Editing an antibody Fv against a Cellulomonas DUF4232 protein

The target is a DUF4232 domain-containing protein from Cellulomonas sp., possibly just one domain of it.

Target sequence: MGPQPCAAEALGLTLAADGASYPASALPTLTVTLVNNGLASCVVDAGEAQREIVIMSGTDRIWSSRDCAAGTALTRELLLARGAPDTTTVQWQRKRSAAGCPAGQPAALKGTYSATMTLAGVTSQAAVFVLP

Starting VH and VL, each numbered sequentially: VH: EVKLHQSGAELVNPGASVKISCKAPGYLFIASYMEWVKQRPGHGLEWIGEIHPKKGTINYNEKFKDKATFTADTSSNTAYMQLSSLTSDDSAVYYCAKQQYYYWGQGTTVTVSS VL: DIELTQSPSSMYASLGERVTITCKASQDILKVLNWFQQKPGKSPKTLIYHASILEDGVPSRFSGSGSGQDYSLIISSLEFEDMGIYYCLQLLDHPYTFGGGTKLELK

Backbone model:
């Protein structure tokens, strides 16, 4: 028997933006950190099929990492040692997206934005930033 | 408990230079700007500037552009601030910080002798 | 440069008292403001970001409010461990700037 699947309550999931304000053409970079806070190594699929970053402005859904994910690595199986972090980054192009990945999506407008991450049944706290 | 680790206290002569280091965990080091802040005893706080180790972007407060120089070494996950042409006005505690100031270093005291 | 003016510069308060510290910006800063606490001889500790969002591990007696140019940090019921100096910081635009600080002392 190999290592067991990670229990959701054993995982720590953090989403962080690299700035509080992004003037002009500056692009947000979001860092995803996944940590096994459990007592033993465990296996988790952290691939694109198992995760979603959603950017909201108020109640308006602006962008999702899933909308245009065709051709990305859908599975990424990890053996997470106790306390070891797994870290990935996503750069948002400041454009809206929609399901089906239609072309010609408009730029995001100035305002306050909130990003959240769901991975393997775990949801992060929001990362809040401003496009002034 | 993630902490940023800064180099130790410095006692330096006027006109000299000093280089302060700040080390972060690798995943944090490349994920956000490293911020540098000056605090004089009994005074407030001043933003010196910032460097993004992954993006390479450096922004200086105009007040400090001829005083401070930032570098970053991703192989050691360490950022550096060099202060040049030291005067008594440079005697202060210097902090590094990351992730919009969620993480702070312990501070490095620089004392410029008279 | 965006100026932040904190009030009061110092105050005395009793245990259990509600404490309000204000920070006024010279222009609209779109709630891009942090509050942090510094105890003597220690590095600062951020309490609140984006004007009102409490950082993990910060006691719920702390709260923040405000918009535009006017912001407040509130301690609902003062505890002994809350003594120290409180600062606001705007992160909307360079140079980032700090308020002058508010020293909170036990009465």
């Amino acid at each position: 028997m190999g290592p067991q699947p990670c229990a959701a309550e054993a995982l720590g999931l953090t989403l962080a933006a690299d700035g509080a304000s992004y003037p002009a053409s500056a692009l947000p970079t979001l860092t995803v950190t996944l940590v096994n806070n459990g007592l033993a190594s465990c296996v988790v699929d952290a691939g694109e099929a198992q995760r979603e970053i959603v950017i909201m402005s108020g109640t308006d859904r602006i962008w999702s990492s899933r909308d245009c994910a065709a051709g990305t690595a859908l599975t990424r199986e990890l053996l997470l040692a106790r306390g070891a972090p797994d870290t990935t980054t996503v750069q948002w192009q400041r454009k809206r997206s929609a399901a089906g990945c239609p072309a010609g999506q408009p730029a995001a407008l100035k305002g306050t934005y909130s990003a959240t991450m769901t991975l393997a049944g775990v949801t992060s706290q929001a990362a809040v930033f401003v496009l002034p | 408990e993630v902490k940023l680790h800064q180099s130790g206290a410095e006692l330096v002569n006027p006109g000299a230079s000093v280089k302060i280091s700040c080390k972060a965990p690798g995943y944090l080091f490349i994920a956000s700007y490293m911020e540098w802040v000056k605090q004089r005893p009994g005074h407030g706080l001043e933003w010196i500037g910032e460097i993004h180790p992954k993006k390479g972007t450096i922004n200086y407060n105009e007040k400090f552009k001829d005083k401070a120089t930032f570098t970053a070494d991703t192989s050691s996950n360490t950022a550096y601030m060099q202060l040049s042409s030291l005067t008594s006005d440079d005697s202060a505690v210097y902090y590094c910080a990351k992730q919009q100031y969620y993480y702070w270093g312990q501070g490095t005291t620089v004392t410029v002798s008279s | 440069d965006i100026e932040l003016t904190q009030s009061p510069s110092s105050m005395y308060a009793s245990l259990g008292e509600r404490v309000t510290i204000t920070c006024k910006a010279s222009q609209d800063i779109l709630k891009v403001l942090n509050w942090f606490q510094q105890k003597p001889g220690k590095s600062p500790k951020t309490l609140i970001y984006h004007a009102s969002i409490l950082e993990d591990g910060v006691p719920s007696r702390f709260s923040g409010s405000g918009s535009g140019q006017d912001y407040s940090l509130i301690i609902s019921s003062l505890e002994f461990e809350d003594m120290g100096i409180y600062y606001c910081l705007q992160l909307l635009d360079h140079p980032y700037t700090f308020g002058g600080g508010t020293k909170l002392e036990l009465k």

However plausible they look, all the structures and binding effects here are computed, not measured.

1. Q: Is VL V32P/L92F predicted to hurt or help binding to the target? A: It hurts badly, and the starting design stays. VL V32, in CDR-L1, rests against target A20 and V130, while the backbone of VL L92, in CDR-L3, hydrogen-bonds to target S21. The edited Fv cannot be placed reliably, so its contacts are unknown. Proline restricts the backbone and phenylalanine adds a bulky ring. Either could disturb these loops, and the pairing hides which matters more.

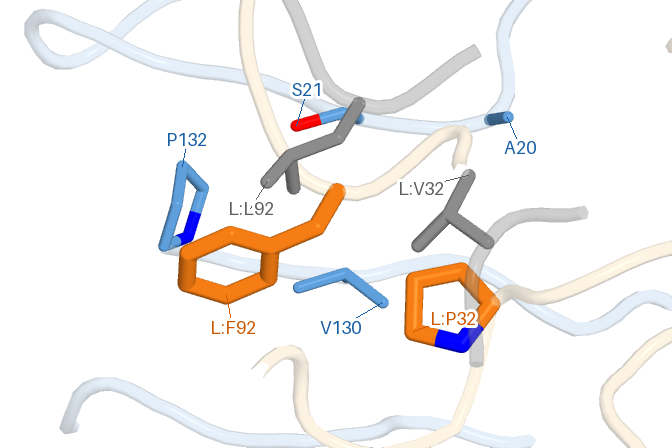
VL V32P and L92F are shown near target A20, S21, V130 and P132, with old side chains in gray, new ones in orange and target residues in blue. Dashes in these pictures mark polar contacts in a single prediction; the text goes by what most predictions agree on, which may be fewer bonds.

2. Q: How does VH Y101F fare in the predictions against the best design so far? A: It fares worse and is dropped. VH Y101 lies in CDR-H3 but has no lasting contact with the target, and with phenylalanine the binding position becomes uncertain. The contacts do not explain this. Only a hydroxyl is removed, so that group may help support the antibody's own structure.

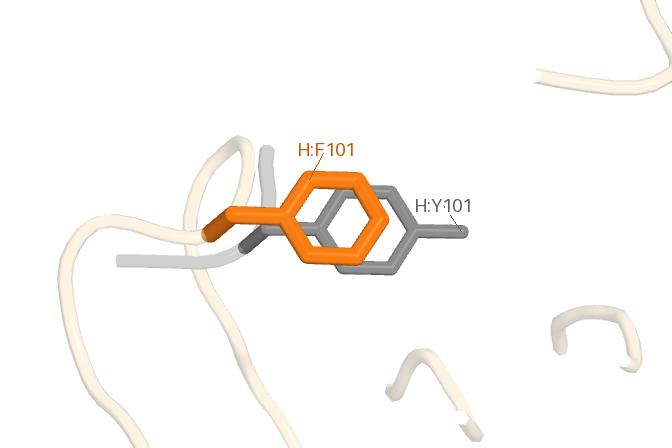
VH Y101F is shown with no target residue near enough to draw.

3. Q: What is the expected affinity change for VH Y33D/VL V32N? A: A large decrease, so neither edit is kept. VH Y33, in CDR-H1, only grazes target D18, and VL V32 meets target A20 and V130. No trustworthy complex emerges for this design. Aspartate could put a negative charge near the acidic target D18, and asparagine brings a polar amide to a nonpolar patch. Both are plausible costs, but neither is tested alone.

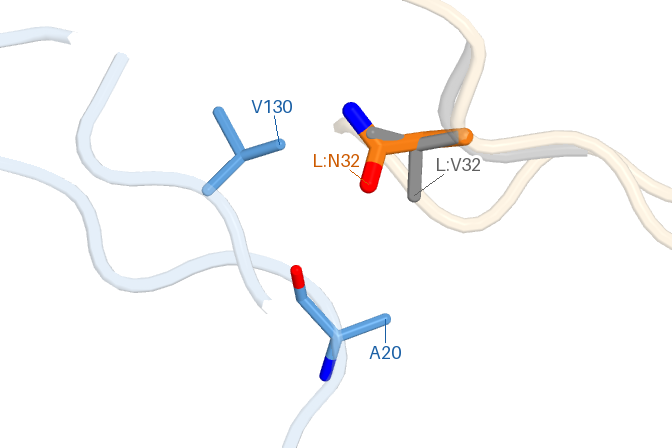
VL V32N is shown near target A20 and V130, with the variant overlaid on the earlier design's pose.

4. Q: Should VL I53Y/L91Y hurt or help binding, according to the prediction? A: It hurts greatly, and the design is set aside. VL I53, in CDR-L2, lies against V128 on a target strand, and VL L91, in CDR-L3, touches A20 in a target loop. Both pair an aliphatic side chain with a small nonpolar partner. With tyrosines here the Fv has no well-defined placement, perhaps because one or both rings need more room than is available.

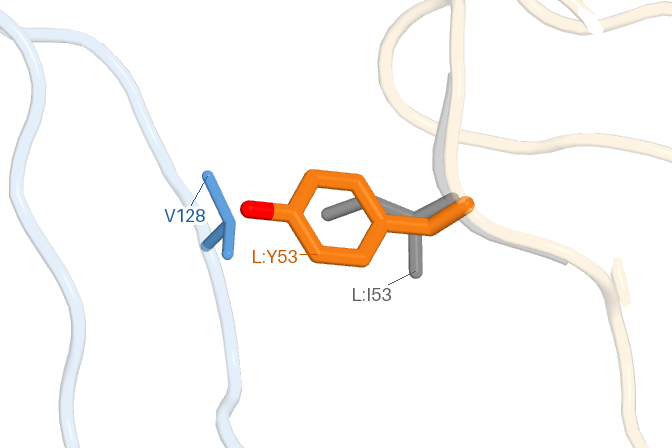
VL I53Y is shown beside target V128, with the variant superimposed on the earlier design's pose.

5. Q: How does VH H52V/Q100W compare with the best design so far? A: It is predicted to fare far worse and is discarded. VH H52, in CDR-H2, touches and hydrogen-bonds to target D18. VH Q100, in CDR-H3, bonds to the backbone of target A17 and lies over target G19 and A20. The new arrangement is too uncertain to read. Valine's side chain cannot form the histidine's bond, and tryptophan may be too large to sit so close to the target backbone.

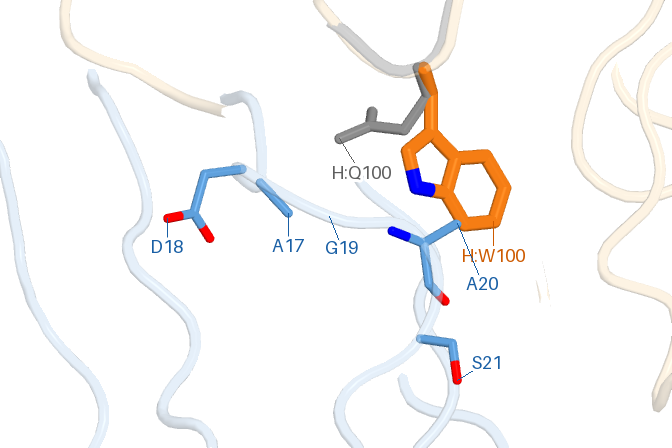
VH Q100W is shown along target A17 through S21, with the variant placed on the earlier design's pose.

6. Q: What change in affinity is expected from VH A31L/VL L92M? A: A steep decrease, and the starting design remains the best so far. VH A31, in CDR-H1, sets its methyl against target T31, and VL L92 makes the backbone bond to target S21. The modelling finds no dependable fit after the edits. Leucine may crowd the target strand. Methionine retains the backbone atoms needed for the bond, but could change how its loop sits.

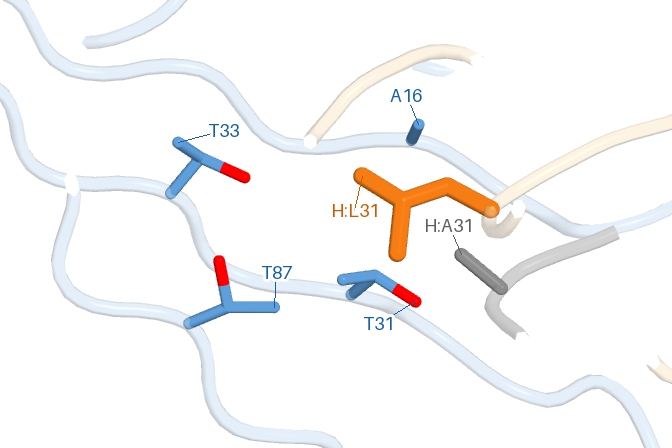
VH A31L is shown near target A16, T31, T33 and T87.

7. Q: Does VL Y49I hurt or help predicted binding? A: It helps, and this becomes the best design so far. VL Y49, a framework residue just before CDR-L2, hydrogen-bonds to the backbone of target A126. Isoleucine gives up that bond and makes no consistent target contact, so the contacts do not account for the gain. A smaller side chain may let neighboring residues settle better. A hydrogen bond seen in a model is not necessarily worth preserving.

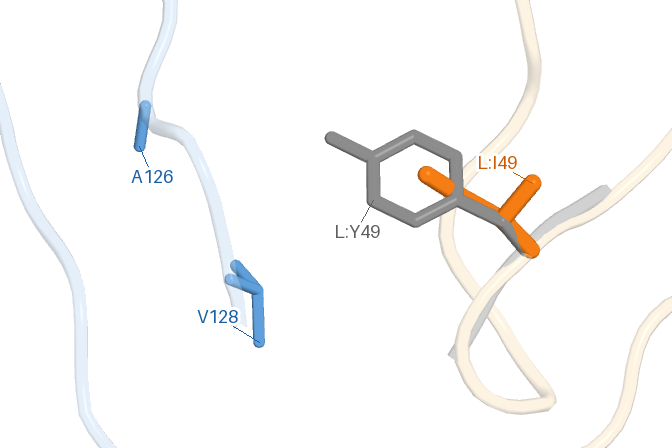
VL Y49I is shown near target A126 and V128.

8. Q: How is VH H52Y/VL L92Q expected to fare against the best design so far? A: Far worse, so only VL Y49I is carried on. The edits replace the histidine bonded to target D18 and the leucine whose backbone bonds to target S21, and the resulting complex is poorly defined. Tyrosine can donate a hydrogen bond, but its longer reach may misplace the donor. Both smaller and larger replacements for VH H52 now accompany losses, as do three replacements for VL L92, though always with a second edit.

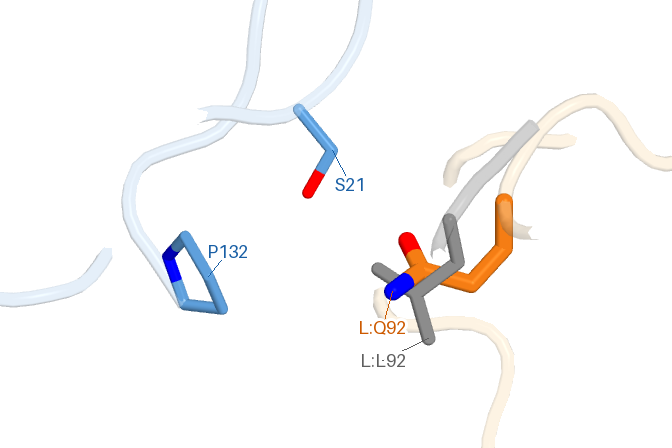
VL L92Q is shown near target S21 and P132.

9. Q: What is the expected effect of VL K31N on affinity? A: An increase, and the edit joins VL Y49I in the best design so far. Neither lysine nor asparagine at this CDR-L1 position keeps a contact with the target, so there is no direct explanation. The edit removes a positive charge between VL L30 and V32, which do touch the target, and it may influence how that loop presents them.

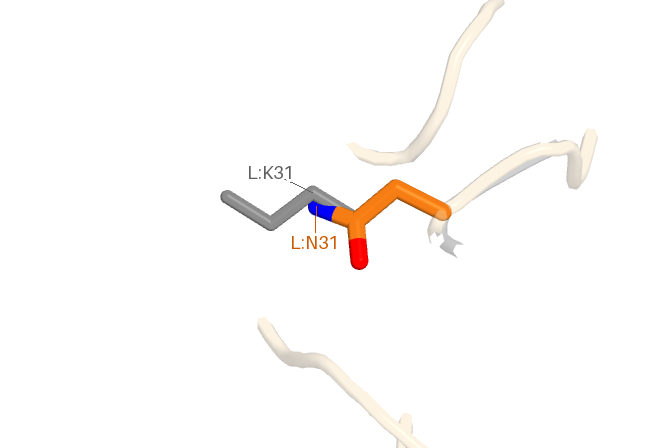
VL K31N is shown with no target residue within drawing range.

10. Q: Is VH K54E/K55F computed to hurt or help binding? A: It hurts severely and is not kept. In CDR-H2, VH K54 hydrogen-bonds to target T89. VH K55 forms a salt bridge with target D18 and hydrogen bonds to target T29 and the backbone of target L27. The edited Fv finds no convincing position. Phenylalanine's side chain can make none of those polar links, and glutamate reverses a charge near an acidic target residue. Losing the salt bridge is a likely contributor, although the effects cannot be separated.

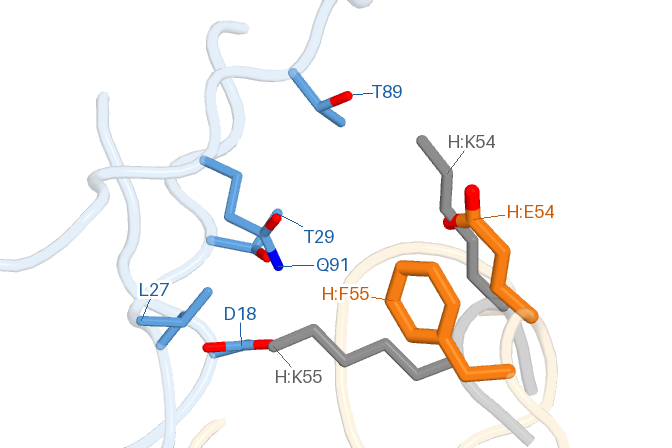
VH K54E and K55F are shown near target D18, L27, T29, T89 and Q91, with the variant overlaid on the earlier design's pose.

11. Q: How does VH A31S/VL E55K compare with the best design so far? A: It is predicted to fare better, and both edits are carried forward alongside VL K31N/Y49I. Serine at VH 31 touches target T31 as alanine does, staying small while adding a hydroxyl suited to a threonine-rich surface. VL 55, in CDR-L2, switches from negative to positive without holding a target contact in either form. Elsewhere, VL L30 loses touch with target V130. No new contact explains the gain, and neither edit can take the credit alone.

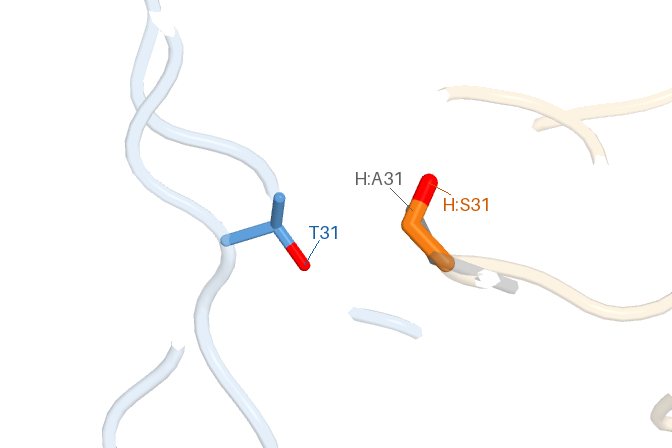
VH A31S is shown next to target T31.

12. Q: What affinity change is expected for VH Y27D/VL L30F? A: A large decrease, leaving the best design so far unchanged. VH Y27, in CDR-H1, leans on target T87, and VL L30, in CDR-L1, meets P132, the last residue of the target sequence. Where this design would sit is unclear. Aspartate swaps a broad ring for a short charged group, while phenylalanine may fit less well against the proline than leucine does.

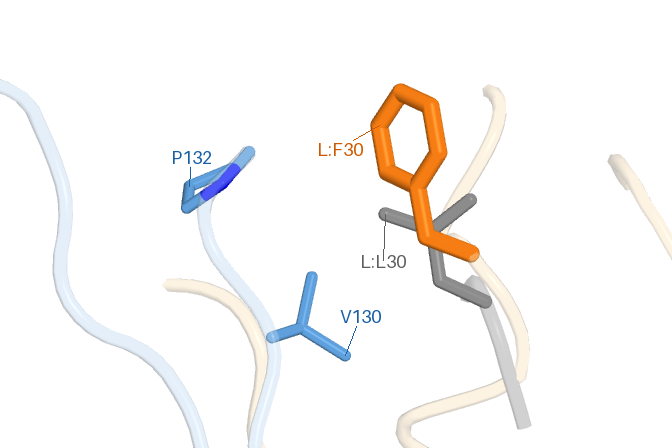
VL L30F is shown near target V130 and P132.

13. Q: Would VL H50I/D56Y hurt or help binding in the model? A: It hurts markedly, and both CDR-L2 edits are dropped. Isoleucine at VL 50 keeps the histidine's contact with target V128, but tyrosine at VL 56 only brushes target Q125, where aspartate makes a hydrogen bond. The backbone bond from VL L92 to target S21 also disappears. VH Y27 gains contact with target T33, and VL V32 with target S21, which suggests a small shift of the Fv. The added packing seems not to repay the lost polar links.

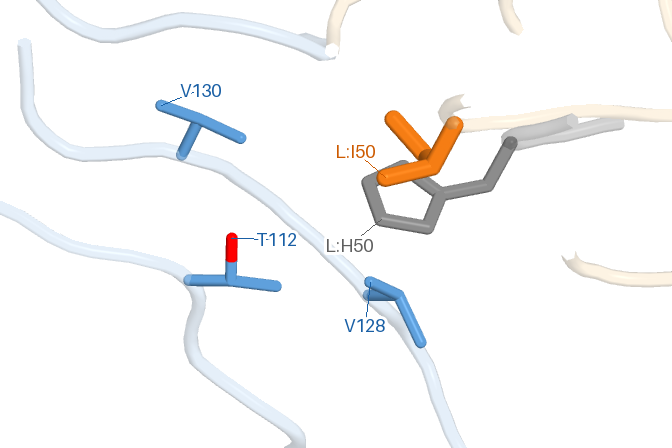
VL H50I is shown near target T112, V128 and V130.

14. Q: How does VH Y27T fare in the predictions against the best design so far? A: About equally, and tyrosine stays. The shorter threonine scarcely reaches target T87, against which the ring rests, so that contact appears to contribute little. The loss with VH Y27D/VL L30F therefore probably reflects the added charge, the VL edit or both, more than the missing ring.

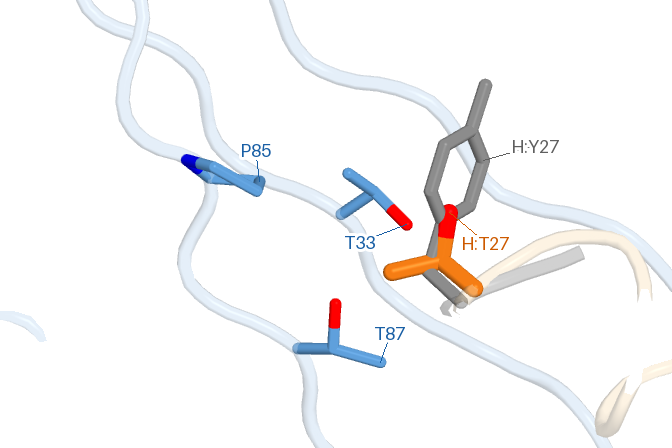
VH Y27T is shown near target T33, P85 and T87.

The best design overall is design 11, carrying VH A31S and VL K31N/Y49I/E55K. It is predicted to bind far better than the starting design, with a confidently modelled interface.

Final sequences: VH: EVKLHQSGAELVNPGASVKISCKAPGYLFISSYMEWVKQRPGHGLEWIGEIHPKKGTINYNEKFKDKATFTADTSSNTAYMQLSSLTSDDSAVYYCAKQQYYYWGQGTTVTVSS VL: DIELTQSPSSMYASLGERVTITCKASQDILNVLNWFQQKPGKSPKTLIIHASILKDGVPSRFSGSGSGQDYSLIISSLEFEDMGIYYCLQLLDHPYTFGGGTKLELK

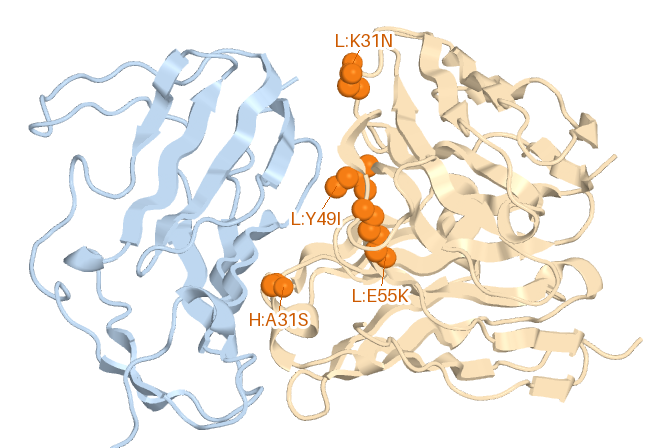
The whole final complex is shown with the target in pale blue, the binder in pale orange and the side chains that differ from the start as orange spheres.

For this target, the predictions favor polar partners around the loop from target D18 to S21. VH H52 donates a hydrogen bond to target D18, and the positive VH K55 pairs with that same aspartate while bonding to target T29. VH Q100 bonds to the backbone of target D18 in the final model and covers target G19 and A20. The backbone of VL L92 holds target S21, and further along, the short, acidic VL D56 bonds to target Q125.

The nonpolar patch appears to suit moderately sized side chains: VL V32 against target A20 and V130, VL H50 and I53 against target V128, and VL L30 against target P132. A small residue seems to fit at VH 31, facing target T31, while VH 27 accepts either tyrosine or threonine.

The predictions argue against adding bulky rings at these close contacts, placing negative charge near target D18 or removing its polar partners. Those cautions come from paired edits, so they are less certain for any single position. On single-edit evidence, the predictions favor keeping tyrosine at VH 101 and using isoleucine at VL 49 and asparagine at VL 31, although none of these holds a direct contact with the target.